# Side chains at the interface of a minibinder and a DUF4258 protein

The target is a bacterial DUF4258 domain-containing protein.

Target sequence: MNPIRWSDHALGNLGEREIDRSEVDLTLQSPEAVVPGGPAREVYMRRYLDRMLEQEMLLRVVVEHAESETVVVTAYKTSQISRYLKGMRP

Starting minibinder: HGEAARKLAAYGKKLLKMPNVDKARRLLKEEFRRLAGQVKSPADYEALAKMFRKVFIQLNDKLARQFQ

This is the structural model for those sequences.
């Protein structure tokens, strides 16, 4: 993976959406799935127990591949895990 | 029990219609704190907290759908 850069939008998302930077870092290092997210984009995914919501949630991290770097574009969580991880073993 | 939870549920339905989901999430947190300050028993607080989690999850799922 090329060096990671964070957009200002993605940094704002972390605070606004209750996402720890460490959760994103782990998702990029050890994803449970990676799927296309549009031109030059991929979505890295990993499950986490959300302690506030008392619910297993799927963290989705959108990256865009540039010539010499990988940019974190945005991140968000969803409870609809089977919608995005269908075809993967639990 | 449950008046605060019913108020949050009703407000949550309005927030679920908002196009700006990040703003809706902030407004739900603010309303939860306001109602939490009014509850008088642990049972009422727990009902309110369960409703908050339910609606907040619905907002998170709505946000995720806007990216797909």
């Amino acid at each position: 993976m090329n060096p990671i850069r964070w957009s200002d939008h993605a940094l704002g998302n972390l605070g606004e959406r209750e996402i720890d930077r460490s959760e994103v870092d782990l998702t990029l290092q050890s994803p449970e799935a990676v799927v296309p997210g549009g031109p030059a984009r991929e979505v890295y995914m990993r499950r986490y127990l959300d302690r506030m919501l008392e619910q297993e949630m799927l963290l989705r991290v959108v990256v865009e591949h540039a010539e010499s770097e990988t940019v974190v574009v945005t991140a968000y969580k969803t409870s609809q895990i089977s919608r995005y991880l269908k075809g993967m073993r639990p | 029990h449950g008046e605060a939870a019913r108020k949050l549920a009703a407000y949550g339905k309005k927030l679920l219609k908002m196009p700006n989901v990040d703003k809706a999430r902030r407004l739900l947190k603010e309303e939860f704190r306001r109602l939490a300050g009014q509850v008088k028993s642990p049972a009422d607080y727990e009902a309110l907290a369960k409703m908050f989690r339910k609606v907040f999850i619905q907002l998170n799922d709505k946000l995720a759908r806007q990216f797909q």

All structures and binding effects here are computational predictions, and none comes from an experiment.

## Helix 3 against target Y76 and T78

The first design combines R26→L and A64→E. In the starting binder, R26 on helix 2 forms a salt bridge with target E16, and A64 on helix 3 rests against target Y76 and T78. Predicted binding is far weaker, and no reliable bound arrangement emerges. Pressing a charged glutamate against those residues could be costly, but either substitution may be responsible. The starting sequence remains the working design.

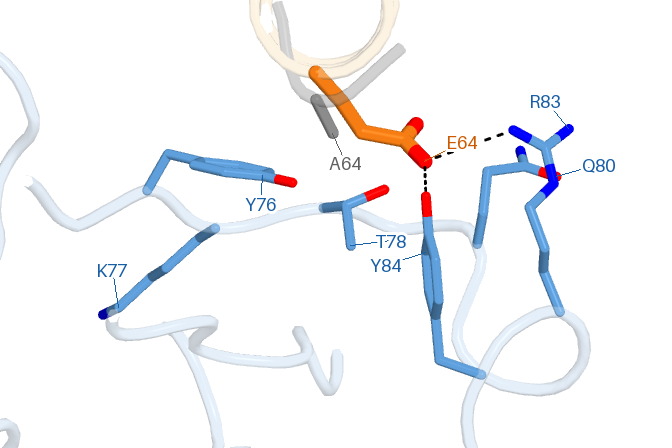
Binder A64→E near target Y76, T78 and Y84, with the old side chain in gray, the new one in orange and target residues in blue. Each close-up shows one of several predicted models, with close polar atoms joined by dashes; the text follows the consensus of the predictions, so the two can differ.

Next comes A64→R alone, replacing the methyl group that touches target Y76 and T78 with a long, positive side chain. Predicted affinity falls sharply. The arginine keeps those neighbors, reaches target Q80 and R83, and hydrogen-bonds to Y84. However, it brings a like charge close to R83, and binder D61 loses its hydrogen bonds to target T78 and the S79 backbone. The added contacts probably cannot pay for that disruption.

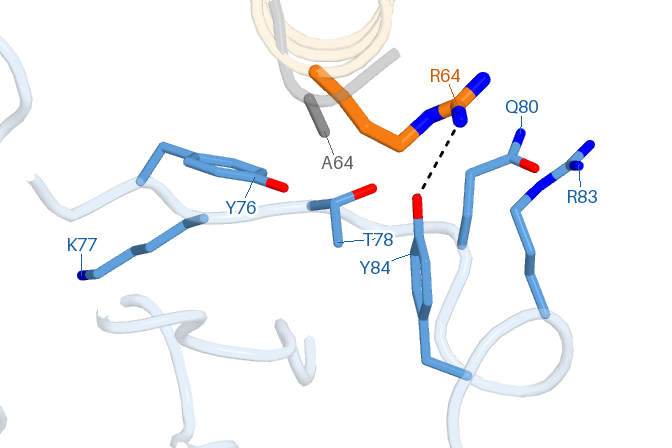
Binder A64→R among target Y76, T78, Q80, R83 and Y84.

The third design pairs R53→K with A64→L. Binder R53, on helix 3, lies against target L53 and forms a salt bridge with E54, while A64 meets target Y76 and T78. This is expected to be a much weaker binder, and it cannot be placed on the target with confidence. Lysine preserves the positive charge, so the bulkier leucine is the likelier cause, though this pair cannot settle it.

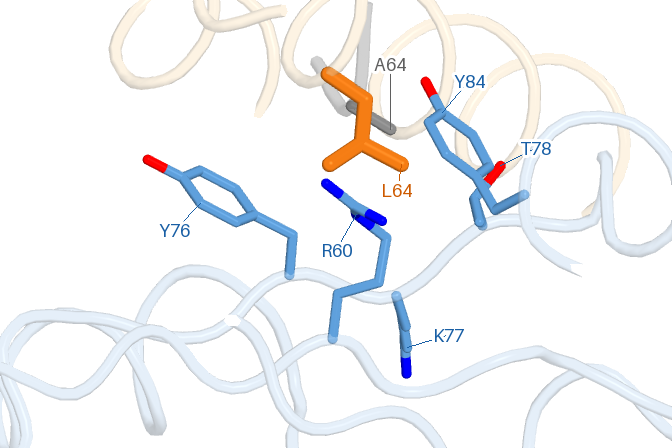
Binder A64→L beside target Y76, K77, T78 and Y84.

## The binder's aspartates at the interface

D61→W replaces a helix 3 aspartate that hydrogen-bonds to target T78 and S79, including the S79 backbone, and touches Q80. The design underperforms badly in silico, with no dependable model of the complex. A carboxylate is well suited to accepting hydrogen bonds from hydroxyl and backbone NH groups. Tryptophan cannot take over that role and may also crowd the target loop.

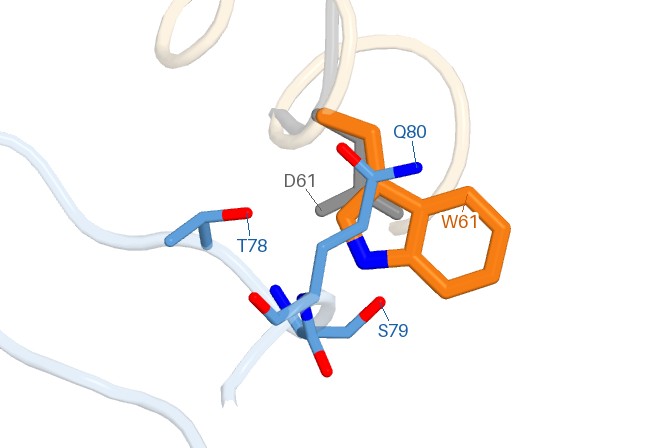
Binder D61→W, overlaid on the working design's pose, with target T78, S79 and Q80.

On helix 2, D22→K reverses the charge of a residue that forms a salt bridge with target R17 but also lies against the negative E16. Predicted binding is much weaker, and the binder's placement becomes uncertain. Lysine could in principle pair with E16, but it would also face R17, which suggests that complementing the arginine matters more.

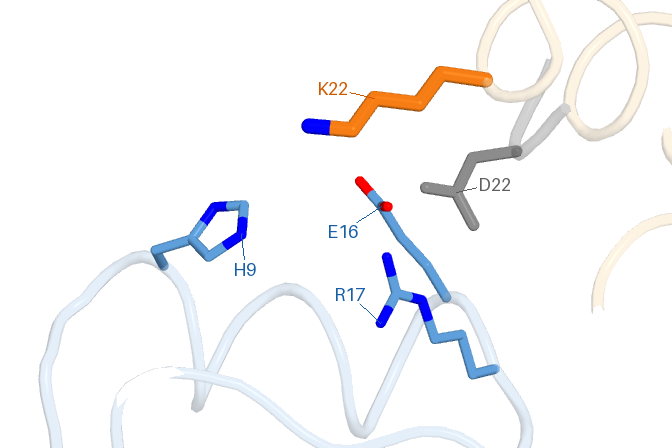
Binder D22→K with target H9, E16 and R17.

## Along the contact face of helix 3

Still starting from the original sequence, the next design makes I57→Y and A64→T. Binder I57 contacts target L53 and Q55, and A64 sits on target Y76 and T78. Predicted affinity drops steeply, leaving no trustworthy interface to inspect. Both substitutions add bulk and a hydroxyl group at packed positions, so either could spoil the fit.

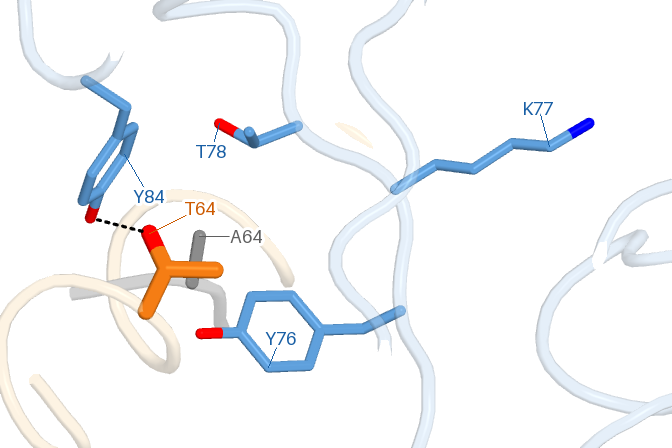
Binder A64→T next to target Y76, K77, T78 and Y84.

D61→A removes the carboxylate that hydrogen-bonds to target T78 and S79. The result is expected to be a far weaker binder. Alanine touches only target Q80, and new contacts from binder N60 to target K77 and binder R65 to target R83 do not compensate. Since both a small and a large replacement fare poorly, the lost hydrogen bonds are the likely common cause.

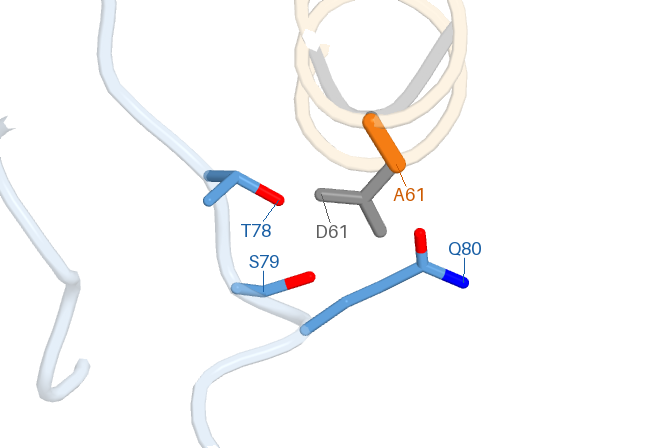
Binder D61→A facing target T78, S79 and Q80.

R26→F and R53→L put hydrophobic residues in place of the arginines that pair with target E16 and E54, respectively. Predicted binding is about the same, and the working design is kept. Binder F26 finds no consistent partner, while the new leucine still touches target L53. Binder N60 and R65 again pick up target K77 and R83. These salt bridges seem dispensable, as exposed ones often are, although opposing effects of the substitutions could be cancelling.

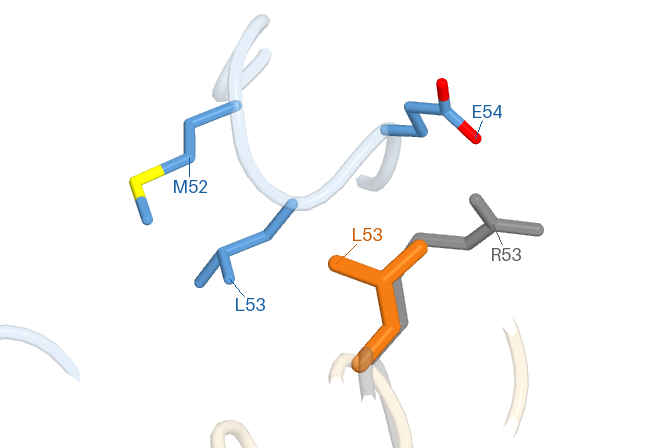
Binder R53→L with target M52, L53 and E54.

I57→L shifts the branch point of the side chain lying against target L53 and Q55. This design underperforms in silico. Leucine keeps those contacts and adds target M57, but binder D61 no longer sits snugly against target S79, and binder R25 loses its polar links to target E16 and E18. Isoleucine's shape may seat the helices better, though the contacts do not single out a cause.

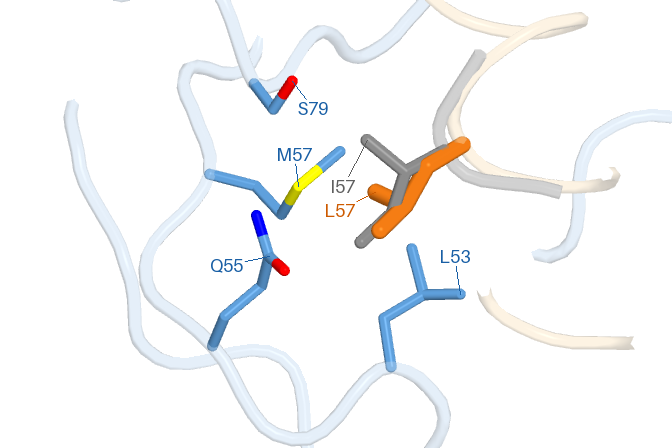
Binder I57→L among target L53, Q55, M57 and S79.

A64→L now appears alone, enlarging the side chain that faces target Y76 and T78. Predicted affinity falls a long way, and no convincing complex forms in the model. Leucine is therefore enough to cause a large loss without R53→K, probably because there is too little room for it.

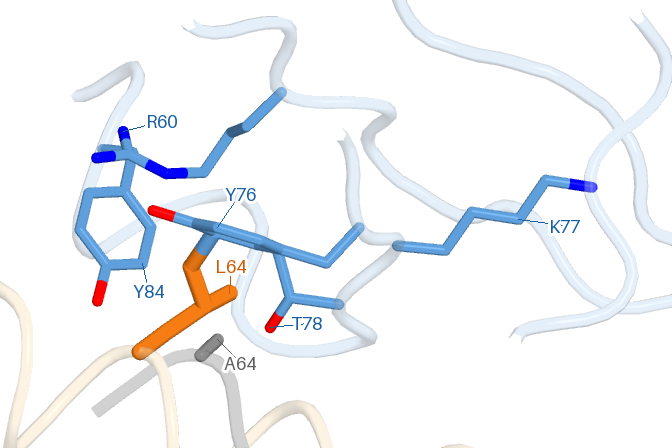
Binder A64→L with target R60, Y76, T78 and Y84.

R53→H shortens the binder residue that lies along target L53 and pairs with E54. Predicted binding is weaker. Histidine still touches target L53 and hydrogen-bonds to the M52 backbone, but the E54 salt bridge is gone, as is the one between binder R25 and target E18. The design with leucine here also lacked the E54 bridge and held level, so that loss is an incomplete explanation. A polar ring may suit target L53 less well than an aliphatic chain does.

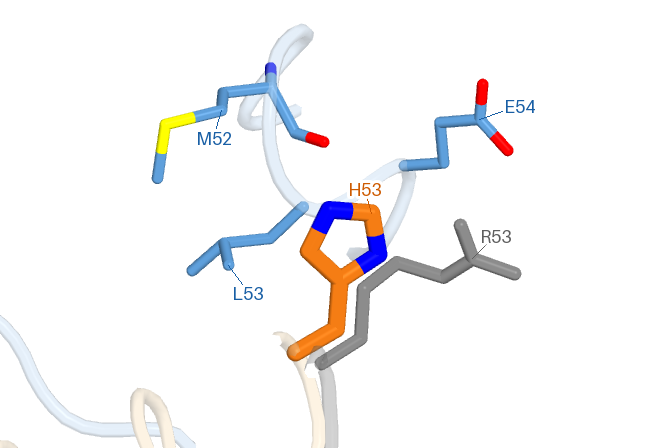
Binder R53→H beside target M52, L53 and E54.

## The C-terminal end and middle of helix 3

The next design combines R65→Q and F67→N. Binder R65 sits near the similarly charged target R83, and F67 leans on target R17 and Y76. Predicted affinity rises, and this becomes the working design. Q65 hydrogen-bonds to target Q80 and rests against R83, while N67 retains only the Y76 contact. Trading charge repulsion for a hydrogen bond is a plausible reason, but neither substitution can be credited separately.

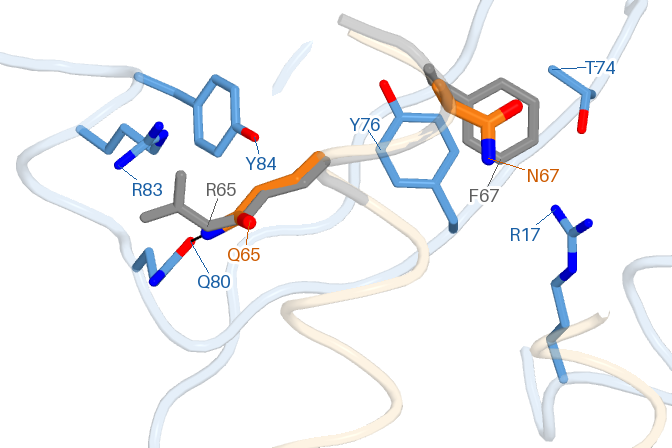
Binder R65→Q and F67→N with target R17, Y76, Q80 and R83.

On that background come F56→W and I57→G. Binder F56 nestles against target E18, M52 and L53, and I57 touches target L53 and Q55. The design underperforms by a wide margin in silico, and its binding geometry is unresolved. Tryptophan may be too large, while glycine removes a packing side chain and tends to destabilize helices. Either could account for the loss, and neither is kept.

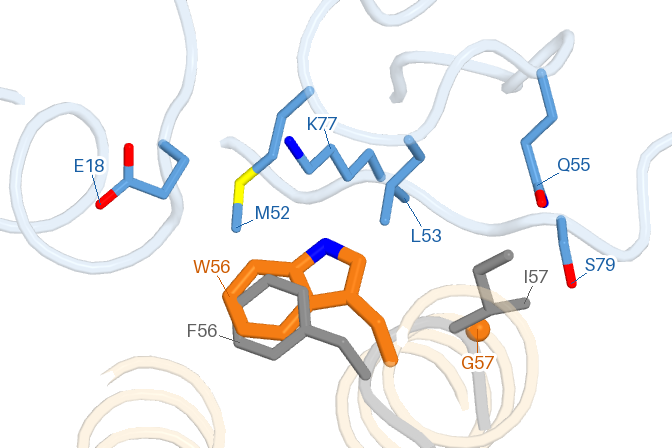
Binder F56→W and I57→G near target E18, M52, L53 and Q55.

N67→M changes the recently introduced asparagine, which touches target Y76. This is expected to be a stronger binder, so the working design now carries Q65 and M67. Methionine also contacts Y76, and its flexible, nonpolar chain probably suits the aromatic ring better than an amide does. Elsewhere, target Y84 hydrogen-bonds to the backbone of binder A64 in place of binder Q68, and binder N60 reaches target K77. Binder R25 loses its salt bridge to target E18, so that pairing appears unnecessary.

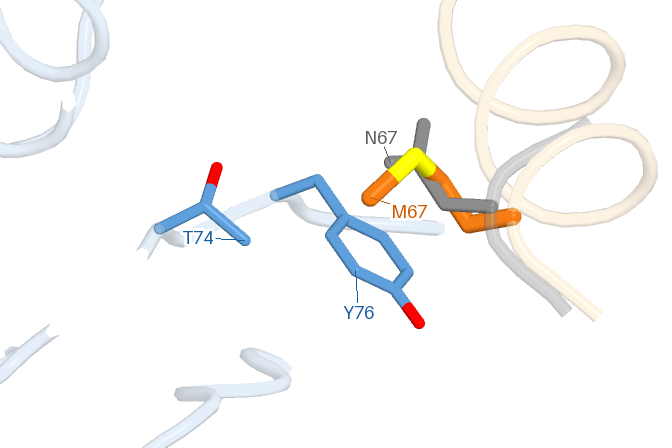
Binder N67→M alongside target T74 and Y76.

A64→I puts a branched side chain where alanine now touches target Y76, T78 and Y84 and makes the backbone hydrogen bond to Y84. Predicted binding is far weaker, with no credible docked structure, so alanine stays. Every design with a larger residue here has suffered, whatever its charge or polarity, which points to limited space.

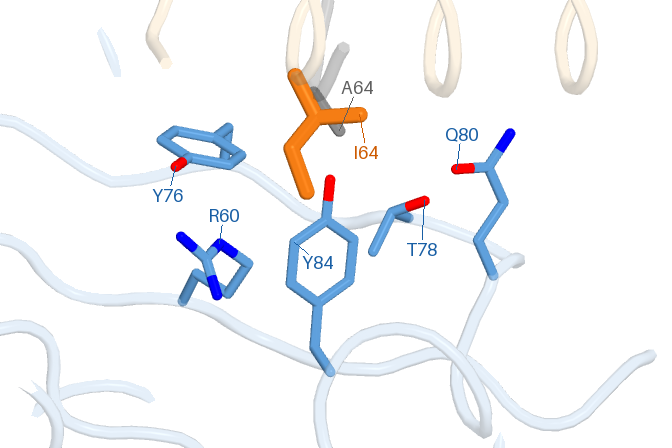
Binder A64→I among target Y76, T78, Q80 and Y84.

## Helix 2 against target E16 and R17

R25→L replaces a binder arginine that, in the working design, lies against target R17 with their positive charges close together. The design outperforms the working design in silico and takes its place. Leucine keeps the R17 contact, presumably using that arginine's hydrocarbon stem without repelling its tip. Nearby, binder R26 settles against target E16, and binder K29 gains a salt bridge to E16 and a hydrogen bond to the target G15 backbone. Binder D22 also no longer has its charge close to E16, which may help.

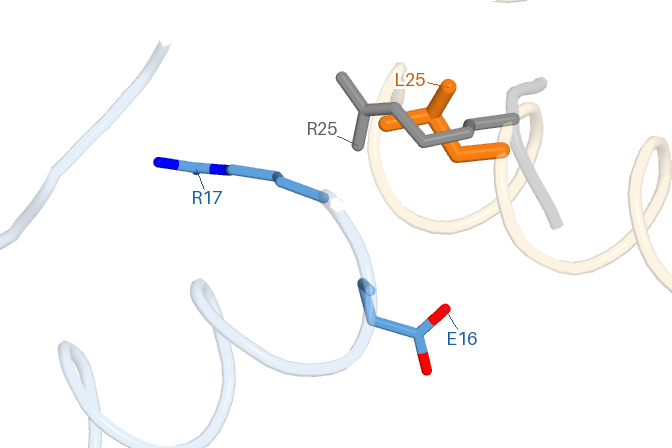
Binder R25→L with target E16 and R17.

## The whole interface

The best design overall carries R25→L, R65→Q and F67→M, and its predicted binding is far stronger than that of the starting minibinder.

Final sequence: HGEAARKLAAYGKKLLKMPNVDKALRLLKEEFRRLAGQVKSPADYEALAKMFRKVFIQLNDKLAQQMQ

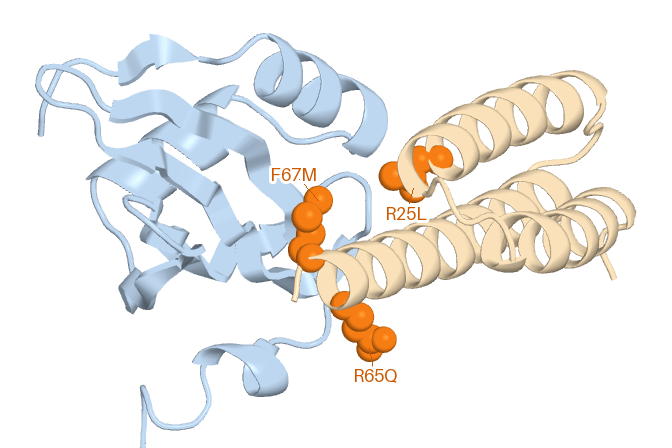
The final complex, with the target in pale blue, the binder in pale orange and side chains that differ from the start as orange spheres.

On helix 3, the predictions favor a close fit around target Y76 to Q80: a small alanine at binder position 64, and an aspartate at 61 to hydrogen-bond with T78 and S79. They also favor keeping the hydrophobic F56 and I57 against target L53, although F56 was never changed alone. Near the helix end, methionine is preferred to asparagine at 67, and a neutral glutamine at 65 appears to suit target Q80 and R83.

On helix 2, the favored partners for target R17 are an acidic D22 and a nonpolar L25, with binder K29 modelled pairing with target E16 and E18. The binder's arginines at 26 and 53 look more negotiable, since phenylalanine and leucine are tolerated there together, though histidine at 53 is disfavored.

The predictions argue against enlarging position 64, removing the carboxylate at 61, reshaping the side chain at 57, or placing positive charge right beside target R17 or R83.